Designing a nanobody against a Microbacteriaceae nucleotidyltransferase

A tryptophan sits on one of this target's strands, with a string of arginines for neighbors. The target is a nucleotidyltransferase from Microbacteriaceae, or possibly one domain of it, and the binder is a 118-residue nanobody. Every structure and outcome here comes from computation, and none has been checked at the bench.

Target sequence: MMLHDRVAVWLDERGVPRRLVYAGERYRVSDAPTVLPATPINEWTMHPTAGLGGGWRFQATTITGDCRVFDVRLDSARNEWVLVGTYE

Starting nanobody: QVQLVESGGGLVQAGGSLRLSCAASGSISSIAMIGWYRQAPGKERELVAAIDTEDGETYYADSVKGRFTISRDNAKNTVYLQMNSLKPEDTAVYYCAALDVVSLGLYWGQGTQVTVSS

This is the structural model for those sequences.
Amino acid sequence: MMLHDRVAVWLDERGVPRRLVYAGERYRVSDAPTVLPATPINEWTMHPTAGLGGGWRFQATTITGDCRVFDVRLDSARNEWVLVGTYE
Amino acid sequence: QVQLVESGGGLVQAGGSLRLSCAASGSISSIAMIGWYRQAPGKERELVAAIDTEDGETYYADSVKGRFTISRDNAKNTVYLQMNSLKPEDTAVYYCAALDVVSLGLYWGQGTQVTVSS
Repeated sequence: MMLHDRVAVWLDERGVPRRLVYAGERYRVSDAPTVLPATPINEWTMHPTAGLGGGWRFQATTITGDCRVFDVRLDSARNEWVLVGTYE
Repeated sequence: QVQLVESGGGLVQAGGSLRLSCAASGSISSIAMIGWYRQAPGKERELVAAIDTEDGETYYADSVKGRFTISRDNAKNTVYLQMNSLKPEDTAVYYCAALDVVSLGLYWGQGTQVTVSS
């Protein structure tokens, strides 16, 4: 299921995600993030996910040990990170 | 909301040192990451150094490792960047930045100019 919740993603010196804030919780990236392919832009569609650029998939963990996988993408028009999926 | 005030910039000869300060005020308990970015003329803004306010983990750009040290004074809500062995390539406007857990965005200071003459 595609999600559109806003998240904060902090990128390290090489542009790689290391921290995420979602639903009031601070997460630390706990694996090696992988790049998601860019979503194609179709000028004939007004779909809400149109225009989302490339993104990342990573596992991240709270200080209390709660662990989830996150798929995030940058909405470059709004300069905001959006959650497009989360698992487990 | 968070307010960030930088100080300590200036003109220095290559090989010299400067110490930048960033005083944070306002809703400081909601700051997750705080650190320094810089932007040289004609270049994109880049991360220089940052510190996690919860566990103290630090990050440094490869170009400054071993020369710059980020530190935090919890009592003063102030973050410092000690810059040693400065090079002309370090010339830039240095911005303090903080990631806020409530607004989900970065707050930026006004910037302080650092100029390293050869």

Residues are numbered sequentially along each chain, not by an antibody scheme. At the start, the nanobody's Met33, Leu47, Ala50, Tyr59 and Leu99 surround the target's Trp10. In CDR2, Asp52, Glu54, Asp55 and Glu57 face the target's Arg19, Arg26 and Arg28, while CDR3 reaches toward Arg6, Val7, Ala8 and Val21. Each trial mutates the parent, meaning the best design so far, and is compared with it.

Trial 1. Tyr59Asp, in CDR2, makes predicted binding weaker. The tyrosine lies against the target's Trp10, Asp12 and Arg18 and hydrogen-bonds to Arg19, whereas aspartate only grazes Asp12 and Arg18. Other nanobody residues pick up contacts with Trp10, but Asp55 loses its salt bridge to Arg19. A short, charged side chain is probably a poor substitute for a ring here, and Tyr59 stays.

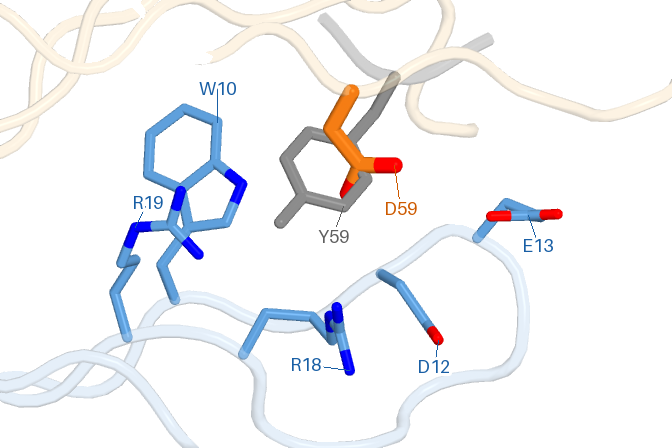
Tyr59Asp near the target's Trp10, Asp12, Arg18 and Arg19, with the old side chain in gray, the new one in orange and target residues in blue. Only one of the repeated predictions is pictured each time, with dashes for its possible hydrogen bonds; the text follows the consensus of the predictions, so the two can differ.

Trial 2. Tyr59Trp gives a better predicted binder. The indole keeps the packing against the target's Trp10 and Arg18, though the Asp12 contact and the hydrogen bond to Arg19 disappear. Elsewhere, the nanobody's Asp52 lets go of Arg28, and Leu99 of Trp10. The contacts alone do not explain the gain, but a broader ring may cover Trp10 more effectively. Trp59 is carried forward.

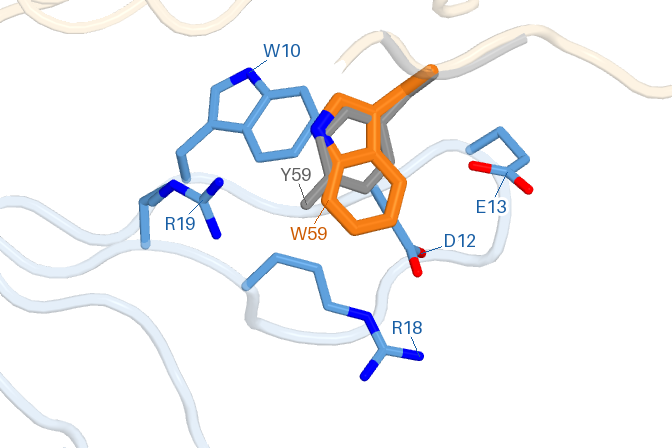
Tyr59Trp beside the target's Trp10, Asp12, Arg18 and Arg19.

Trial 3. With Glu54Asp and Trp59Tyr together, predicted binding is much weaker. In the parent, Glu54 touches the target's Ile63 and Trp59 rests on Trp10 and Arg18, but the variant has no reliable docked position. It differs from the starting design only by Asp54, which suggests that shortening this acid does harm beyond the loss of the tryptophan. Neither mutation is kept.

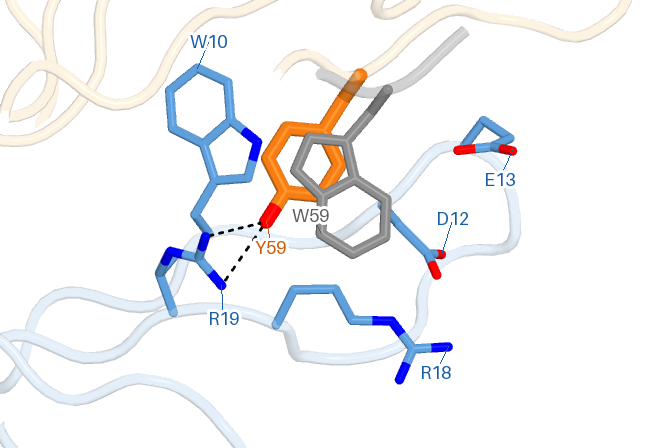
The Trp59Tyr mutation, shown with the target's Trp10, Asp12, Arg18 and Arg19.

Trial 4. Ser103Pro, in CDR3, is computed to be highly unfavorable. The serine's backbone hydrogen-bonds to the target's Arg6, and with proline the model cannot settle on a complex. Proline lacks an amide hydrogen and restricts backbone angles, either of which could disturb this stretch of the loop. The parent is unchanged.

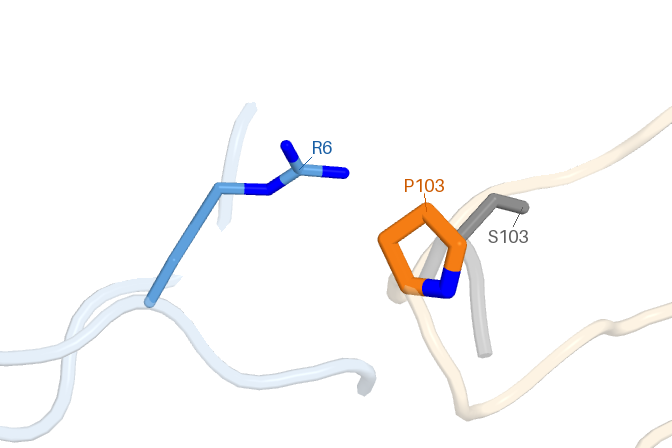
Ser103Pro near the target's Arg6, with the variant laid onto the parent's pose.

Trial 5. The Glu54Trp variant is predicted to bind far worse. The glutamate's contact with the target's Ile63 is lost, and the tryptophan merely brushes Arg26. The mutation removes a negative charge from an arginine-rich neighborhood and offers little packing in return. Taken with trial 3, this hints that both charge and reach matter, and Glu54 remains.

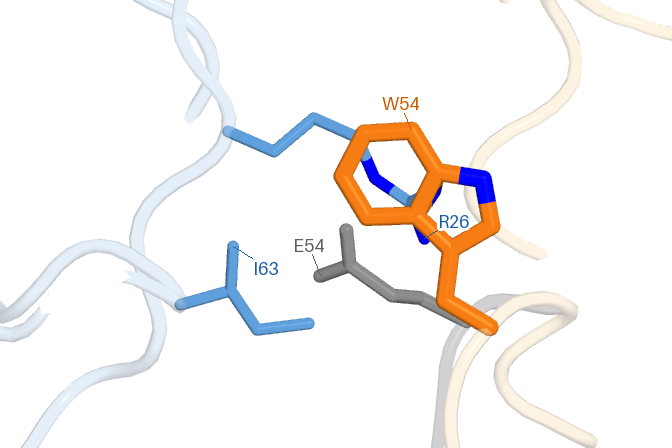
Glu54Trp with the target's Arg26 and Ile63.

Trial 6. Met33Glu, in CDR1, yields a much poorer predicted binder. Methionine nestles against the target's Trp10 and Arg19, while the glutamate variant cannot be placed with confidence. An acid might seem a natural partner for Arg19, but it would also press a charge against Trp10, likely at the cost of shedding water. Met33 is retained.

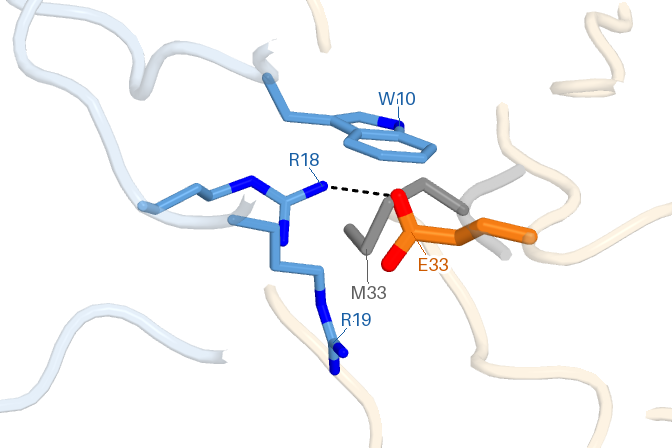
Met33Glu among the target's Trp10, Arg18 and Arg19.

Trial 7. Met33Trp also leaves predicted binding far weaker. Again, methionine's packing on the target's Trp10 and Arg19 gives way to an uncertain pose. Tryptophan is largely nonpolar, so hydrophobicity alone seems insufficient, and the space may need a slim, flexible chain. The parent stands.

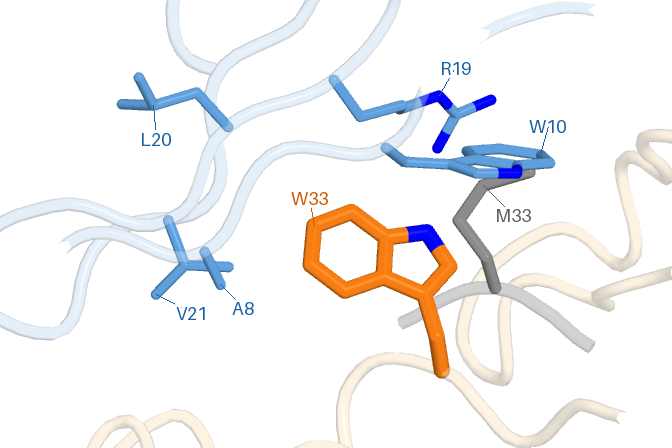
Position 33 as methionine and as tryptophan (Met33Trp), near the target's Ala8, Trp10, Arg19 and Val21.

Trial 8. Val101Thr and Leu106Met, both in CDR3, are together computed to be favorable. Threonine, similar in shape to valine, keeps the same contacts with the target's Val21 and Arg26. Neither leucine nor methionine at 106 touches the target consistently. The contacts offer no explanation for the gain, and neither mutation can be credited alone. Both join the parent.

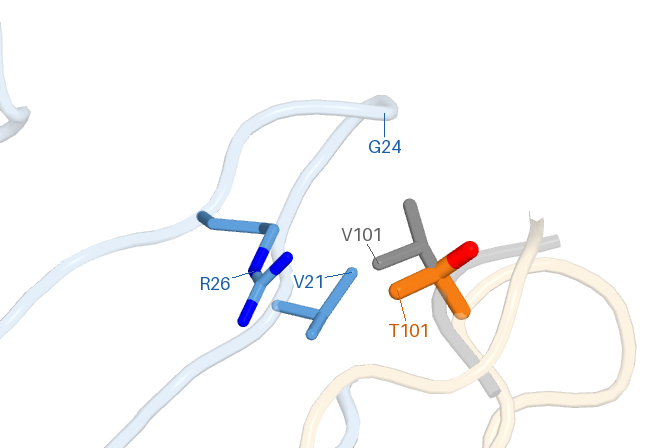
Val101Thr next to the target's Val21, Gly24 and Arg26.

Trial 9. Ala32Trp, in CDR1, makes predicted binding stronger. Alanine meets only the target's Arg26, through packing and a backbone hydrogen bond. Tryptophan gives up that bond but spreads across Arg19, Val21, Arg26, Tyr27 and Arg28. The nanobody's Glu54 trades its Ile63 contact for a salt bridge to Arg26, and Leu99 leaves Ala8. Aromatic rings pair well with arginine's flat, charged tip and nonpolar stem, which plausibly accounts for the gain. Trp32 is adopted.

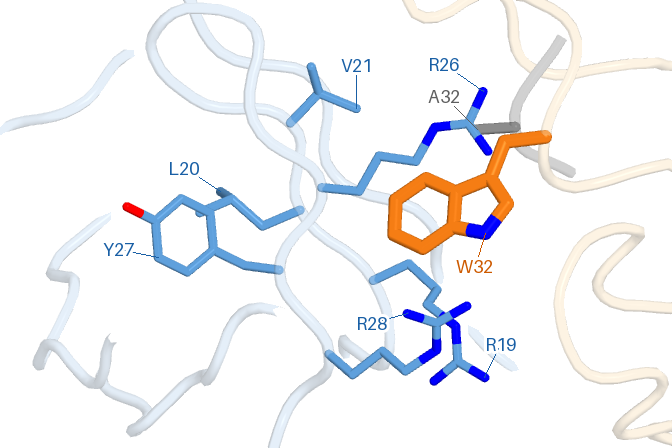
Ala32Trp with the target's Arg19, Val21, Arg26, Tyr27 and Arg28.

Trial 10. Leu104Asn, in CDR3, is predicted to bind much worse. Leucine packs against the target's Arg6, Val7, Ala8 and Val21, with a backbone hydrogen bond to Arg6. Asparagine hydrogen-bonds to the backbone of Arg6 and Ala8 but packs only against Val21, and the nanobody's Thr101 shifts from Val21 to Gly24. Polar bonds apparently cannot repay the lost hydrophobic contact, so Leu104 stays.

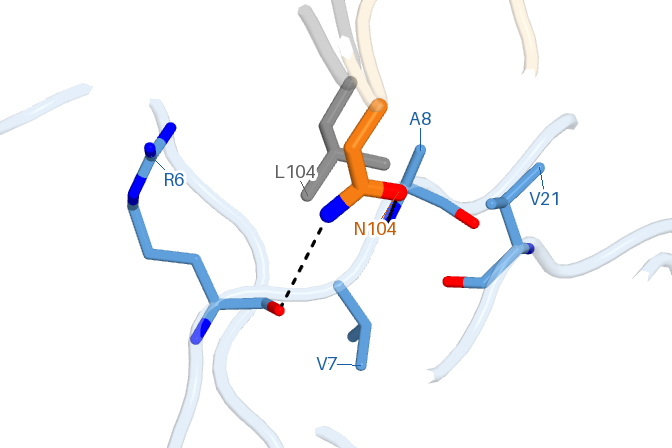
Leu104Asn beside the target's Arg6, Val7, Ala8 and Val21.

Trial 11. Combining Trp32Ala with Met33Glu is computed to be very unfavorable. The pair removes the ring that spans the target's arginines and the methionine beside Trp10, and no dependable pose emerges. Trials 6 and 9 suggest that each mutation is costly, though their shares cannot be separated here. Both are discarded.

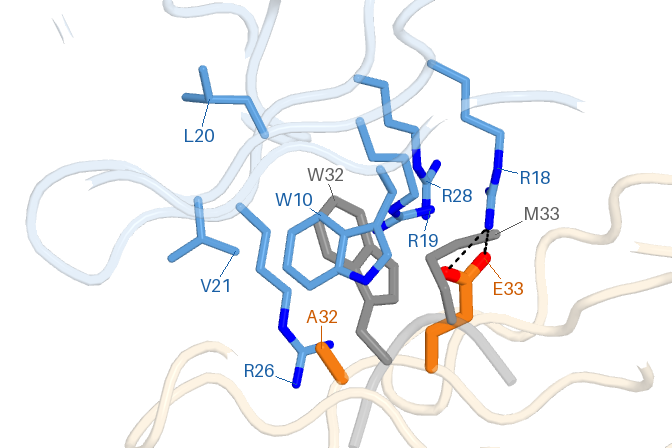
Trp32Ala and Met33Glu, with the target's Trp10, Arg19, Val21, Arg26 and Arg28.

Trial 12. Asp55Trp with Leu104Glu produces a far poorer predicted binder. Trp55 lies against the target's Arg19, Tyr27, Arg28, Thr62 and Ile63, but forfeits the aspartate's salt bridges to Arg19 and Arg28. The nanobody's Trp32, Asp52 and Glu54 also lose Arg28, although Glu57 gains it. Glu104, meanwhile, keeps no stable hold on the patch that leucine covered. Either mutation could be responsible, and neither is carried forward.

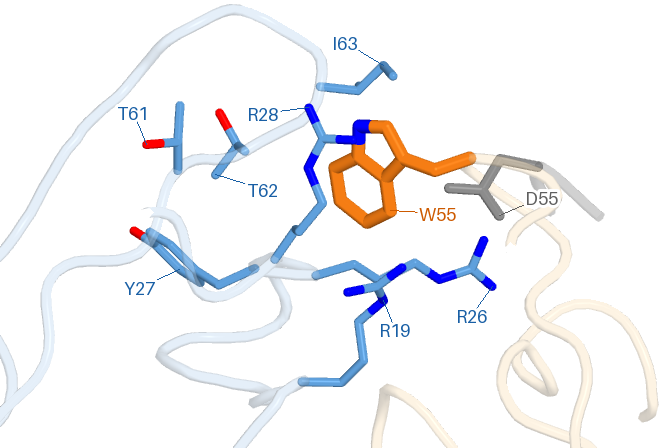
Asp55Trp amid the target's Arg19, Tyr27, Arg28, Thr62 and Ile63.

Trial 13. Thr101Ile leaves predicted binding essentially unchanged. Isoleucine touches the target's Val21 and Arg26 just as threonine does. The hydroxyl therefore seems dispensable, and a little extra nonpolar bulk brings no evident benefit. The parent keeps Thr101.

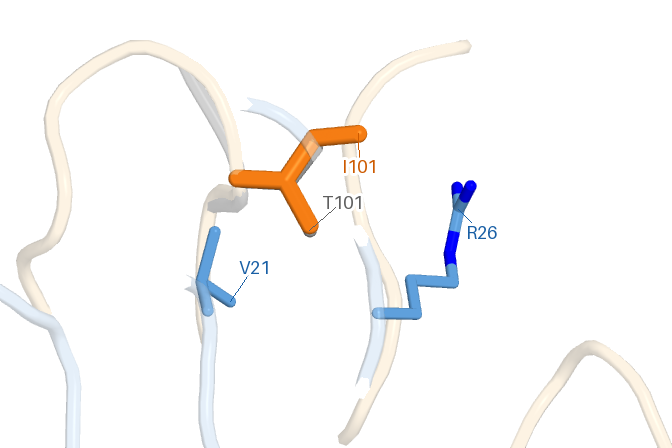
Thr101Ile alongside the target's Val21 and Arg26.

Trial 14. With Leu104Arg, predicted binding is much weaker. Leucine's packing and its backbone bond to the target's Arg6 give way to glancing contacts with Ala8, Val21 and Gly24. A new hydrogen bond from the nanobody's Tyr37 to Trp10 does not rescue the design. Like asparagine and glutamate, arginine is probably too polar for this patch, and Leu104 remains.

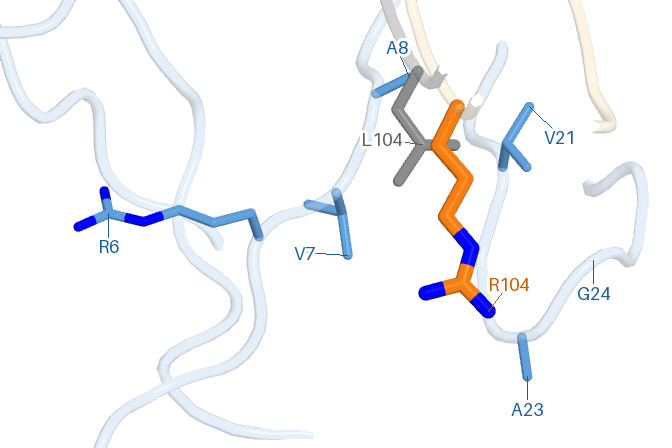
Leu104Arg near the target's Arg6, Val7, Ala8, Val21 and Gly24.

Trial 15. The variant carrying Trp32Ala and Thr101Leu is predicted to bind far worse. Leu101 preserves the contacts with the target's Val21 and Arg26, but Ala32 reaches only Arg26. The salt bridges from the nanobody's Asp52 to Arg28 and Glu54 to Arg26 also break, though Ile31 and Thr53 gain hydrogen bonds to Arg26. Trial 9 makes the missing tryptophan the likelier cause, but Leu101 is not tested alone. The parent is retained.

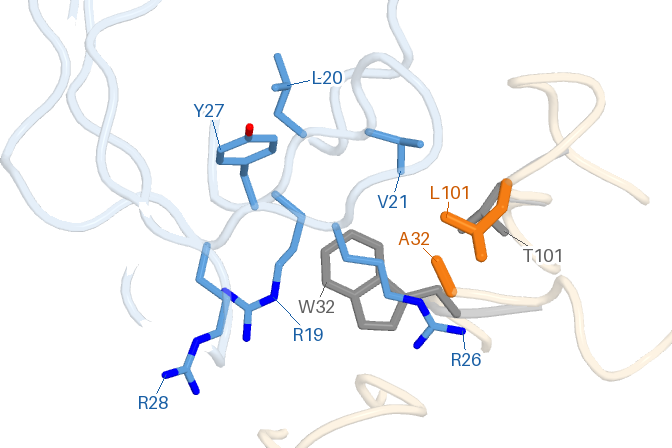
Trp32Ala and Thr101Leu, with the target's Arg19, Val21, Arg26, Tyr27 and Arg28.

Trial 16. Ser103Glu is computed to be about neutral. Glutamate keeps serine's backbone hydrogen bond to the target's Arg6 and adds no salt bridge. Set beside the proline result, this suggests that the backbone matters more here than the side chain. Ser103 stays.

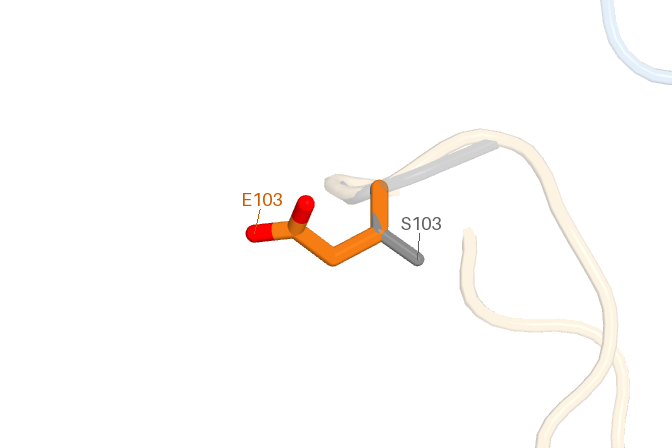
Ser103Glu, with no target residue close enough to be drawn.

The best design is the one from trial 9, carrying Ala32Trp, Tyr59Trp, Val101Thr and Leu106Met. It is a far better predicted binder than the starting nanobody, and its interface is modeled with confidence.

Final nanobody: QVQLVESGGGLVQAGGSLRLSCAASGSISSIWMIGWYRQAPGKERELVAAIDTEDGETWYADSVKGRFTISRDNAKNTVYLQMNSLKPEDTAVYYCAALDTVSLGMYWGQGTQVTVSS

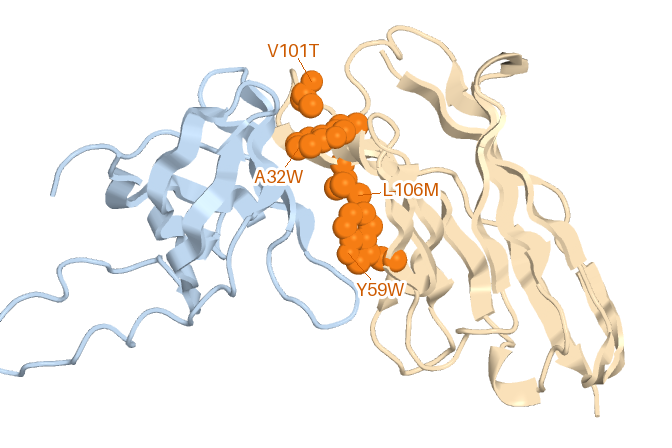
The whole final complex, with the target in pale blue, the nanobody in pale orange and the side chains that differ from the start as orange spheres.

So what does this target want? The predictions favor tryptophan at two nanobody positions: 32, across the target's Arg19, Val21, Arg26, Tyr27 and Arg28, and 59, against Trp10. They favor flexible methionine at 33, between Trp10 and Arg19, and nonpolar leucine at 104, on the patch around Val7, Ala8 and Val21. The nanobody's Asp52, Glu54, Asp55 and Glu57 supply salt bridges to the arginines, with the clearest evidence for keeping glutamate at 54.

Position 101 accepts threonine or isoleucine, and 103 accepts serine or glutamate. The predictions argue against acids at 33 or 59, tryptophan at 33 or 54, proline at 103, and polar or charged side chains at 104.